# Reading an Interface: A Nanobody on a LytR/AlgR Family Response Regulator

The surface covered here has three parts: a strand edge offering its backbone, a loop mixing greasy and polar groups, and a helix carrying positive charge beside an aromatic ring. A binder must satisfy all three at once. The target is a LytR/AlgR family response regulator transcription factor from the bacterium *Aquirufa*, and the chain shown may be a single domain of it. Proteins of this family typically regulate genes by binding DNA.

Target sequence: MTVTIRKEQSCTLVIGDQTICIKDILRIEGEGNYSKFHMQDGSKIISCRTLKYFEPYLLERGFIRPSKSAIVNMNAIQAIDFNIHKSIRLVNQHQVTISRRQIKPLKDLFKAAAQQS

The binder is a nanobody, a single antibody domain that makes its contacts mostly through three loops, CDR1, CDR2 and CDR3. Its residues are numbered sequentially along the chain, not by an antibody scheme.

Starting binder sequence: EVQLVESGGGLVQPGGSLRLSCAASGFTLDSYTMAWFRQAPGKEREGVSGIDTLFGGTYYADSVKGRFTISSDNAKNTVYLQMNSLRPEDTAVYYCARSDMVMRYFAGEGDMDYWGKGTLVTVSS

Here is the predicted structure of the unmutated complex.
């Protein structure tokens, strides 16, 4: 068994020549070969990397992947509809679709987190 | 068939306590918002407390903060409202309600898709 020590002092990500704080990210949208970061202040930052590039770093740091086209900050979630519309509503009122394959994994993820608290 | 059955209402003296229960059937509590509303005679129904059963967030009306505590027992599929330091103004029919959305804010009446029949709480000397 490997013990991992997680250190996240600044919680930053470098996009091109920009350094951003990941807590300021609402969601990341996959557009073909690009990723579009939707920031809390309404600005957008474009990276020529795909969502797969960012996923390993972000999923350990409070983000989820509800579909192939989106990564979402859990702290930006205002409401979740698992049953009818299968969507996440963010604090800026934007809605992100949850793919059918991700419904059960996301429920399981959140249940496990709730049991630890 | 979704059902919400409230219990635990009754007559109690001012300063007393009651614990309301809302037994849910037809669904599991693990991905919903549950709430308590109340309606006093001649008044509009108002939100009392809410709980999101996924993230564990709890919410209270200002008039009941510090006196009422909402909780859930997902293994028993039941939501509770512990009401302490009861006042005559707390006299009302109390309703349990569910929303099919998990909400991280105090849910309103329009967000609810199922309602219980209510249980009467009377606070009188």
């Amino acid at each position: 068994m490997t013990v991992t020590i997680r250190k996240e002092q600044s919680c930053t990500l470098v996009i091109g020549d920009q350094t951003i704080c990941i807590k300021d990210i609402l969601r990341i949208e996959g557009e073909g070969n690009y990723s579009k970061f939707h920031m809390q202040d309404g600005s957008k930052i474009i990276s020529c990397r795909t969502l797969k590039y960012f996923e390993p770093y972000l999923l350990e740091r409070g983000f989820i992947r509800p579909s192939k086209s989106a990564i979402v900050n859990m702290n930006a979630i205002q409401a979740i509809d698992f049953n009818i519309h299968k969507s996440i509503r963010l604090v800026n009122q934007h809605q992100v679709t949850i793919s059918r394959r991700q419904i059960k994994p996301l429920k399981d993820l959140f249940k496990a987190a709730a049991q630890q608290s | 068939e979704v059902q919400l059955v409230e219990s635990g209402g009754g007559l109690v003296q001012p300063g007393g306590s009651l614990r309301l229960s809302c037994a849910a059937s037809g669904f599991t509590l693990d991905s919903y918002t549950m709430a308590w509303f109340r309606q006093a005679p001649g008044k509009e129904r108002e939100g009392v407390s809410g709980i999101d059963t996924l993230f564990g967030g709890t919410y209270y009306a200002d008039s009941v903060k510090g006196r009422f505590t909402i909780s859930s027992d997902n293994a028993k599929n039941t939501v509770y409202l512990q009401m302490n330091s009861l006042r005559p103004e707390d006299t009302a029919v109390y309703y349990c309600a569910r929303s099919d959305m998990v909400m991280r804010y105090f849910a309103g009446e329009g967000d609810m898709d199922y309602w219980g029949k209510g249980t009467l709480v009377t606070v009188s000397s």

Every structure here, and every gain, loss or absence of change, is a computational estimate and not a measurement.

In the starting model, CDR1 faces the target's helix: binder Asp30 forms a salt bridge with target Lys111, and Ser31 rests against Phe82 and Lys107. In CDR2, Leu54 and Phe55 cover a greasy patch that includes target Ile80, Phe82 and Phe110. CDR3 runs along the strand. There, binder Arg104 and Val102 form hydrogen bonds to the target's backbone, Tyr105 bonds to Arg89, Met101 lies against Asp81, and Asp100 sits uncomfortably near that same Asp81, like charge facing like.

Each design below changes the working design, meaning the best one so far. A change is carried forward only if its design is predicted to do better.

## Aspartate 30 to glutamine

This design changes aspartate 30 to glutamine, in CDR1. Once the glutamine variant is adopted, the binder is predicted to bind the target much more loosely, so aspartate stays.

Asp30 pairs its negative charge with the positive charge of target Lys111. Glutamine is close in shape and still polar, but it is neutral. The likely reason for the loss is the missing charge. The model no longer settles on a reliable placement, so no new contacts can be read.

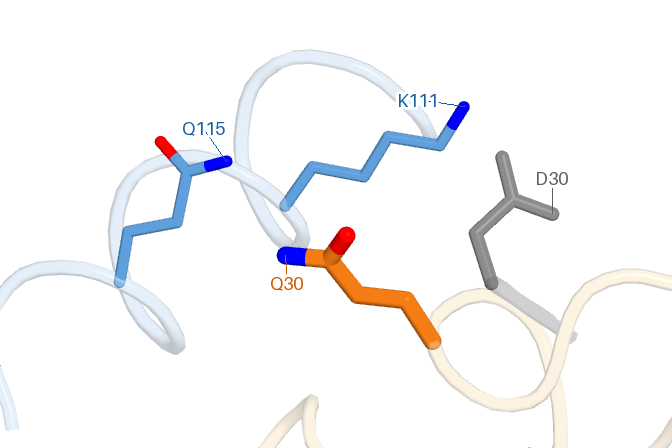
Binder aspartate 30 to glutamine, near target Lys111 and Gln115, with the old side chain in gray, the new one in orange and the target's residues in blue. Dashes in these pictures mark polar contacts in a single prediction; the text counts only contacts that most of the models share.

## Aspartate 30 to glycine, serine 31 to arginine, tyrosine 105 to phenylalanine

This design makes three changes: aspartate 30 to glycine and serine 31 to arginine in CDR1, and tyrosine 105 to phenylalanine in CDR3. The triple variant is thought to leave this binder much less able to bind the target, and the working design is unchanged.

Glycine has no side chain to pair with target Lys111. Arginine 31 brings positive charge towards Lys107, which is also positive. Phenylalanine lacks the hydroxyl of Tyr105, which hydrogen-bonds to target Arg89. Any of these could hurt, but the changes come together and the pose is uncertain, so the blame cannot be divided.

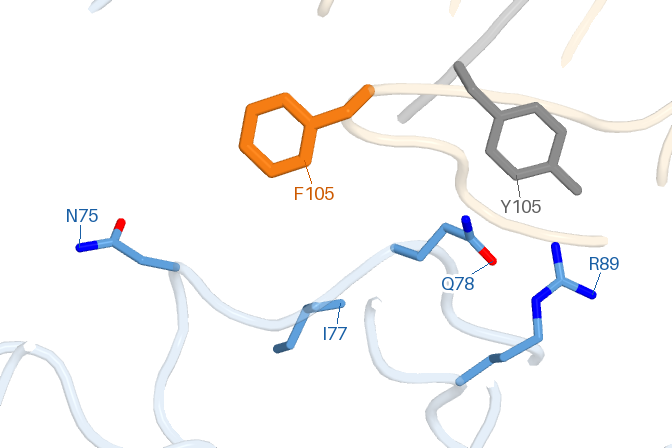
Binder tyrosine 105 to phenylalanine, with target Asn75, Ile77, Gln78 and Arg89.

## Arginine 104 to glutamate

This design changes arginine 104 to glutamate, in CDR3. On the matter of this change, predicted binding suffers badly, and arginine is kept.

Arg104 does two jobs. Its side chain hydrogen-bonds to the backbone of target Met74, while its own backbone bonds to the backbone of Gln78. Glutamate is shorter and carries the opposite charge, so it probably cannot take over the side chain's role. With no dependable pose, that remains an inference.

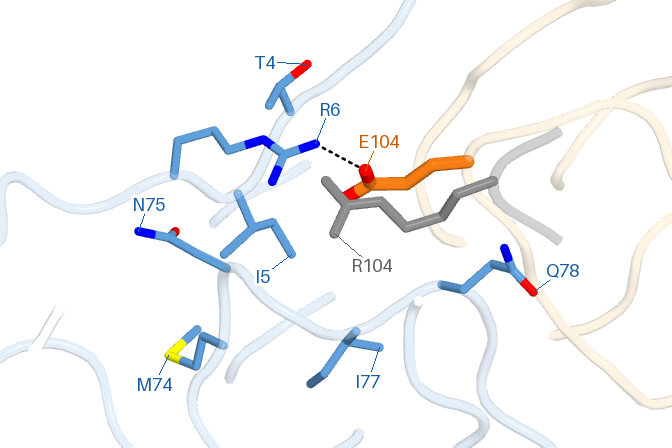
Binder arginine 104 to glutamate, with target Thr4, Ile5, Arg6, Met74, Asn75, Ile77 and Gln78.

## Serine 31 to tyrosine, phenylalanine 55 to valine, arginine 104 to tyrosine

This design changes serine 31 to tyrosine in CDR1, phenylalanine 55 to valine in CDR2 and arginine 104 to tyrosine in CDR3. Once the triple variant is adopted, the binder is expected to bind the target far more loosely, and none of the three is carried forward.

Ser31 is a small residue beside target Phe82 and Lys107, and tyrosine is much bulkier. Phe55 lies on Ile80 and Phe110, where valine offers less surface and no ring. Tyrosine 104 gives up arginine's charge and length. The predicted complex loses its definition, and the three effects cannot be separated.

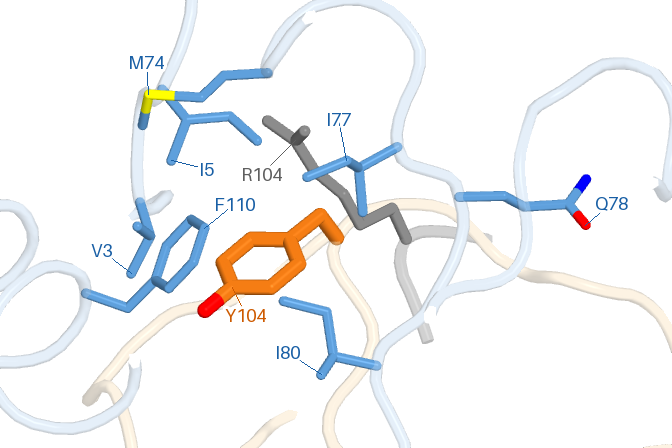
Binder arginine 104 to tyrosine, with target Val3, Ile5, Met74, Ile77, Gln78, Ile80 and Phe110.

## Leucine 54 to histidine

This design changes leucine 54 to histidine, in CDR2. The histidine variant is thought to leave this binder much less able to bind the target, so leucine remains.

Leu54 nestles against target Phe82 and Phe110 and the side chain of Lys111. Histidine is more polar than leucine, which probably suits this greasy pocket poorly. The model gives no trustworthy arrangement to confirm it.

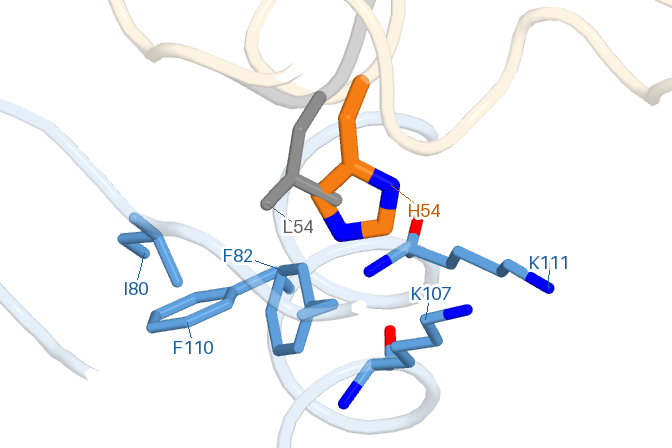
Binder leucine 54 to histidine, laid onto the earlier design's pose, with target Ile80, Phe82, Lys107, Phe110 and Lys111.

## Serine 31 to asparagine, arginine 104 to glutamate

This design changes serine 31 to asparagine in CDR1 and arginine 104 to glutamate in CDR3. On the matter of this pair, predicted binding suffers severely, and both original residues stay.

Asparagine is a modest change, polar like serine and slightly larger. Glutamate 104 has already been predicted to do great harm alone, again probably because arginine's bond to the backbone of target Met74 cannot be replaced. The pair therefore teaches little about asparagine 31, and the binder's placement is again unresolved.

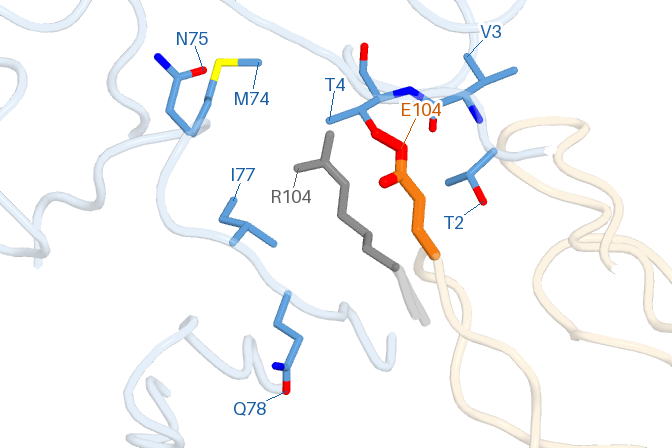
Binder arginine 104 to glutamate, with target Thr2, Val3, Thr4, Met74, Asn75, Ile77 and Gln78.

## Aspartate 30 to glycine

This design changes aspartate 30 to glycine alone, in CDR1. Once the glycine variant is adopted, the binder is predicted to bind the target much more loosely, and aspartate is retained.

The salt bridge to target Lys111 has no replacement, since glycine brings neither charge nor side chain. Glutamine fared similarly here, which fits the view that the negative charge matters. The interface cannot be modelled with confidence.

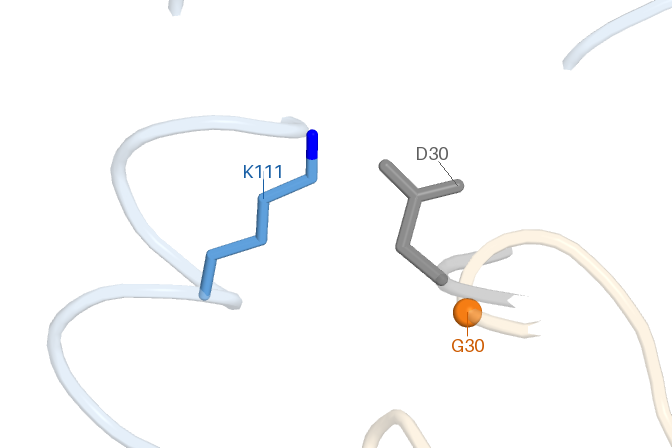
Binder aspartate 30 to glycine, laid onto the earlier design's pose, with target Lys111.

## Arginine 104 to leucine

This design changes arginine 104 to leucine, in CDR3. The leucine variant is thought to leave this binder far less able to bind the target, and the working design keeps arginine.

Leucine is greasy and uncharged, and its side chain cannot hydrogen-bond to the backbone of target Met74. That loss is the likeliest reason, and it fits the results with glutamate and tyrosine too. Once more, no clear pose emerges.

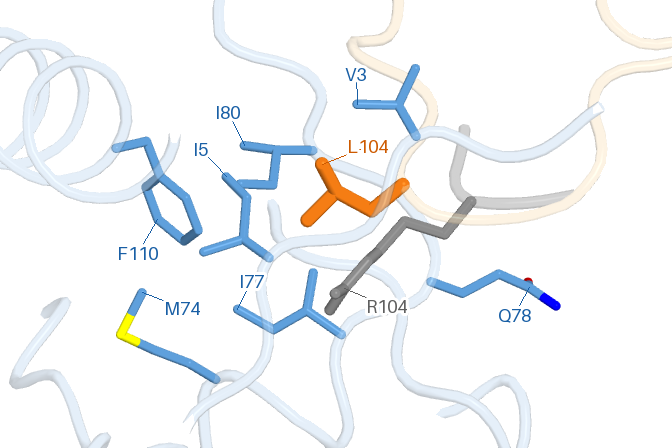
Binder arginine 104 to leucine, with target Val3, Ile5, Met74, Ile77, Gln78, Ile80 and Phe110.

## Methionine 101 to proline

This design changes methionine 101 to proline, in CDR3. On the matter of proline 101, predicted binding suffers greatly, and methionine stays.

Met101 rests on target Asp81, a fairly modest contact. Its neighbor Val102, however, bonds backbone to backbone with Ile80. Proline's ring restricts the chain, so it may disturb the loop's shape as well as remove the methionine. The uncertain model cannot settle the point.

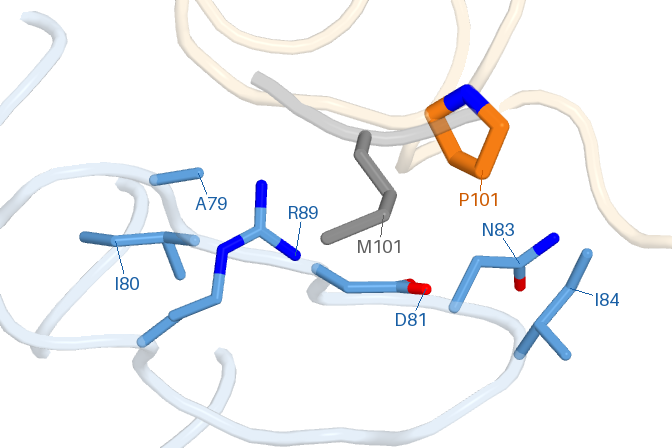
Binder methionine 101 to proline, with target Ala79, Ile80, Asp81, Asn83, Ile84 and Arg89.

## Serine 31 to aspartate, threonine 53 to glutamate, aspartate 100 to asparagine

This design changes serine 31 to aspartate in CDR1, threonine 53 to glutamate in CDR2 and aspartate 100 to asparagine in CDR3. Once the triple variant is adopted, the binder is predicted to bind the target more tightly. All three changes are carried forward.

Aspartate 31 forms a salt bridge with target Lys107, where serine had only touched it. Asparagine 100 replaces a charge repelled by Asp81 with a neutral side chain that hydrogen-bonds to it, and it also rests on Ile84. Glutamate 53 makes only a marginal contact with Ala114. Better charge matching probably helps, though the three contributions are not isolated.

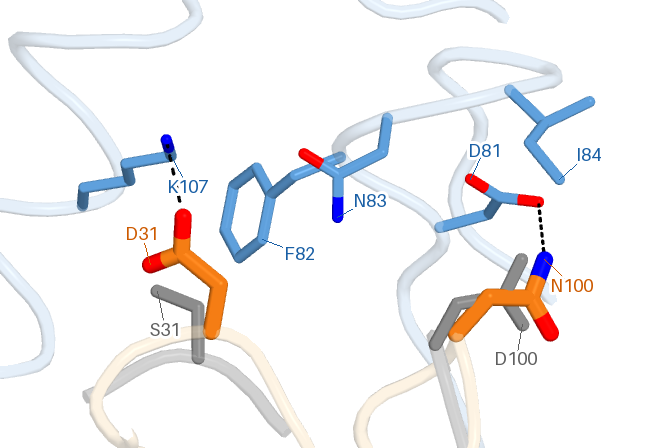
Binder serine 31 to aspartate and aspartate 100 to asparagine, with target Asp81, Phe82, Asn83, Ile84 and Lys107.

## Leucine 54 to isoleucine

This design changes leucine 54 to isoleucine, in CDR2. The isoleucine variant is thought to leave this binder better able to bind the target, and it becomes part of the working design.

Leucine touches target Phe82 and Phe110, and isoleucine keeps both contacts while adding one with Lys111. The two side chains are equally greasy and differ only in where they branch. The shape of isoleucine probably fits this pocket a little better.

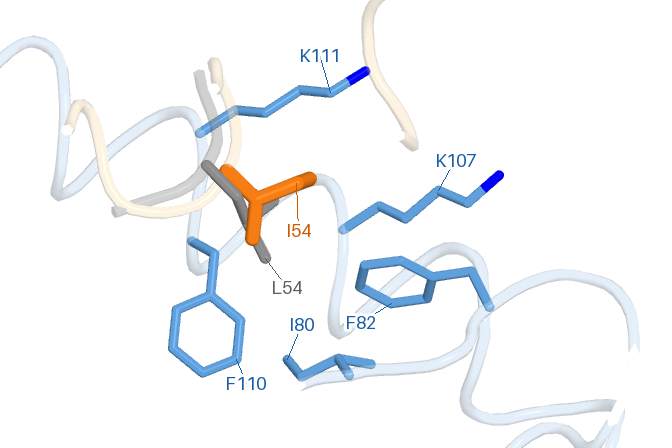
Binder leucine 54 to isoleucine, with target Ile80, Phe82, Lys107, Phe110 and Lys111.

## Glutamate 53 to leucine, valine 102 to phenylalanine

This design changes glutamate 53 to leucine in CDR2 and valine 102 to phenylalanine in CDR3. On the matter of this pair, predicted binding suffers, and neither change is kept.

Leucine 53 still only grazes the target's helix. Phenylalanine 102 keeps both the backbone bond to target Ile80 and the contact with Phe82. Elsewhere, Tyr32 loses its hydrogen bond to Asn83 and Ile54 its contact with Lys111. The larger ring may crowd its surroundings, but the contacts do not say which change is responsible.

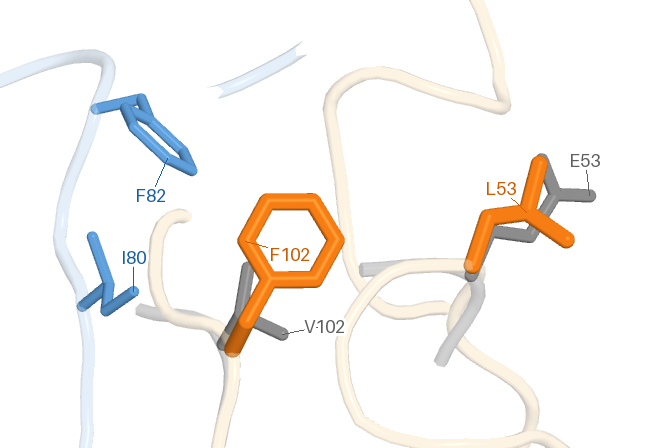
Binder valine 102 to phenylalanine and glutamate 53 to leucine, with target Ile80 and Phe82.

## Isoleucine 54 to valine, phenylalanine 55 to tryptophan, asparagine 100 to alanine

This design changes isoleucine 54 to valine and phenylalanine 55 to tryptophan in CDR2, and asparagine 100 to alanine in CDR3. Once the triple variant is adopted, the binder is expected to bind the target much more loosely, so all three are dropped.

Valine trims the side chain that fills the pocket by target Phe82 and Phe110. Tryptophan puts a larger ring system where Phe55 meets Ile77, Ile80 and Phe110. Alanine removes a polar group near Asp81. A poor fit is plausible, but the model is too unsure to show where it arises.

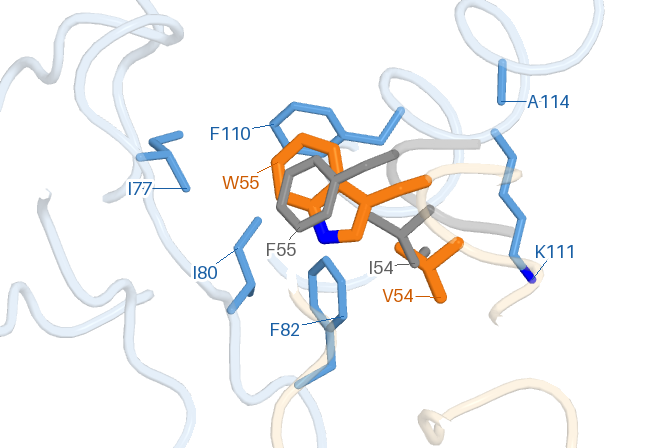
Binder phenylalanine 55 to tryptophan and isoleucine 54 to valine, with target Ile77, Ile80, Phe82, Phe110, Lys111 and Ala114.

## Valine 102 to alanine

This design changes valine 102 to alanine, in CDR3. The alanine variant is thought to leave this binder less able to bind the target, and valine stays.

The backbone bond to target Ile80 survives, as it can with any side chain that leaves the strand pairing intact. What disappears is the contact with Phe82, probably because alanine is too small to reach it.

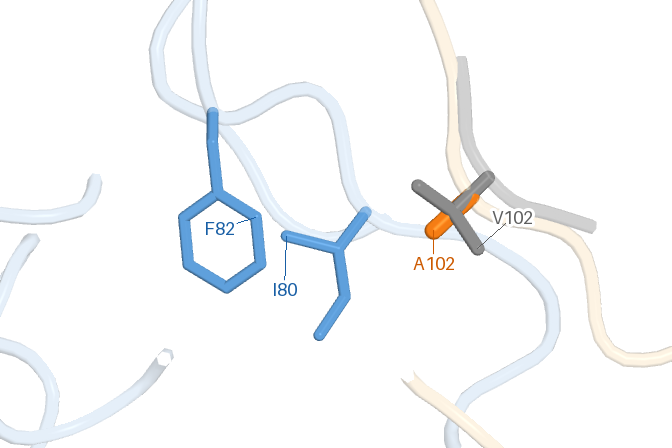
Binder valine 102 to alanine, with target Ile80 and Phe82.

## Glycine 56 to glutamate, tyrosine 105 to isoleucine

This design changes glycine 56 to glutamate in CDR2 and tyrosine 105 to isoleucine in CDR3. On the matter of this pair, predicted binding suffers heavily, and both are rejected.

Here the pose can be read. Isoleucine has no hydroxyl, so the hydrogen bond to target Arg89 is gone, and only a faint contact with Gln78 remains. Glutamate 56 loses the slight touch glycine had with Ala114. The lost tyrosine contacts are the more visible damage, but the pair was not split.

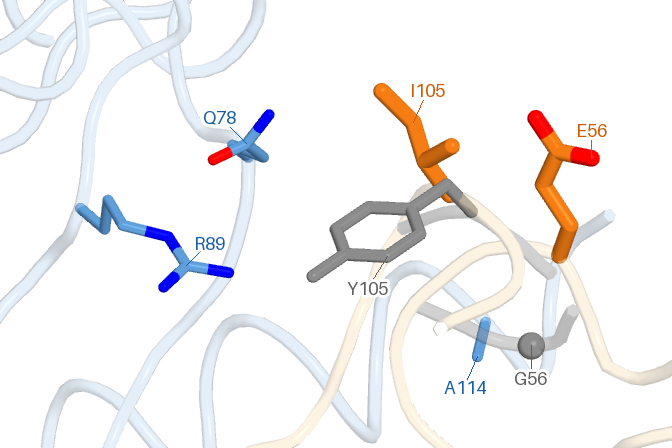
Binder tyrosine 105 to isoleucine and glycine 56 to glutamate, with target Gln78, Arg89 and Ala114.

## Aspartate 31 to glycine, methionine 101 to glutamate

This design changes aspartate 31 to glycine in CDR1 and methionine 101 to glutamate in CDR3. Once the double variant is adopted, the binder is predicted to bind the target more tightly, and both changes are carried forward.

Glycine gives up the salt bridge with target Lys107, but its backbone now hydrogen-bonds to Asn83. Glutamate 101 forms a salt bridge with Arg89 and rests on Ala79. The new charge pair may outweigh the lost one, though the two changes are not tested apart.

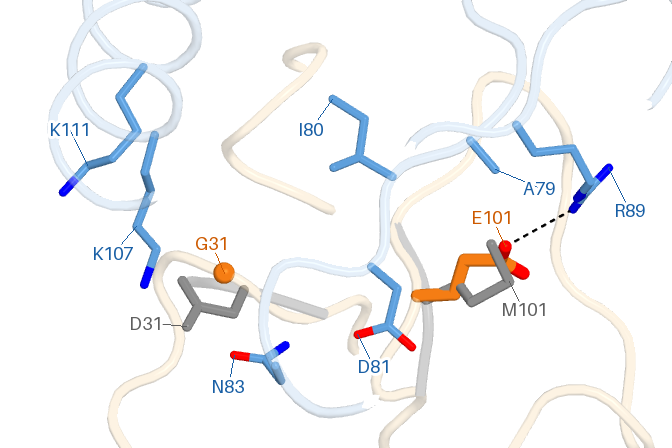
Binder methionine 101 to glutamate and aspartate 31 to glycine, with target Ala79, Ile80, Asp81, Asn83, Arg89, Lys107 and Lys111.

## The best design

The best design is this last one. It combines glycine 31, glutamate 53, isoleucine 54, asparagine 100 and glutamate 101, and is predicted to bind far better than the starting binder.

Best binder sequence: EVQLVESGGGLVQPGGSLRLSCAASGFTLDGYTMAWFRQAPGKEREGVSGIDEIFGGTYYADSVKGRFTISSDNAKNTVYLQMNSLRPEDTAVYYCARSNEVMRYFAGEGDMDYWGKGTLVTVSS

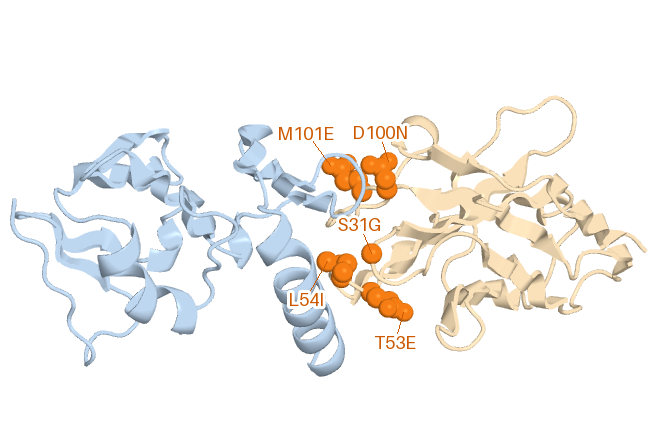
The whole complex, with the target in pale blue, the binder in pale orange and the side chains that differ from the start as orange spheres.

## What this target wants from a binder

The predictions favor a negative charge at binder position 30, facing target Lys111; both neutral replacements fail alone. They also favor arginine at 104, whose side chain reaches the target's backbone at Met74 and, in the best design, Ile77. Glutamate and leucine each fail there alone.

Position 54 wants a greasy, branched side chain against Phe82 and Phe110: isoleucine improves on leucine, while histidine is best avoided. Phenylalanine at 55 and tyrosine at 105 look well suited, but their replacements were tried only in company. At 102, valine is favored over alanine, and phenylalanine is doubtful.

Near Asp81, a neutral polar asparagine at 100 seems preferable to aspartate. At 101, glutamate can pair with Arg89, while proline should be avoided. Position 31 accepts aspartate or glycine within improved designs, so no single chemistry is established there. Glutamate 53 touches little, and its value remains open.

The broad lesson is to match charges, keep the central pocket greasy, and protect the hydrogen bonds along the strand.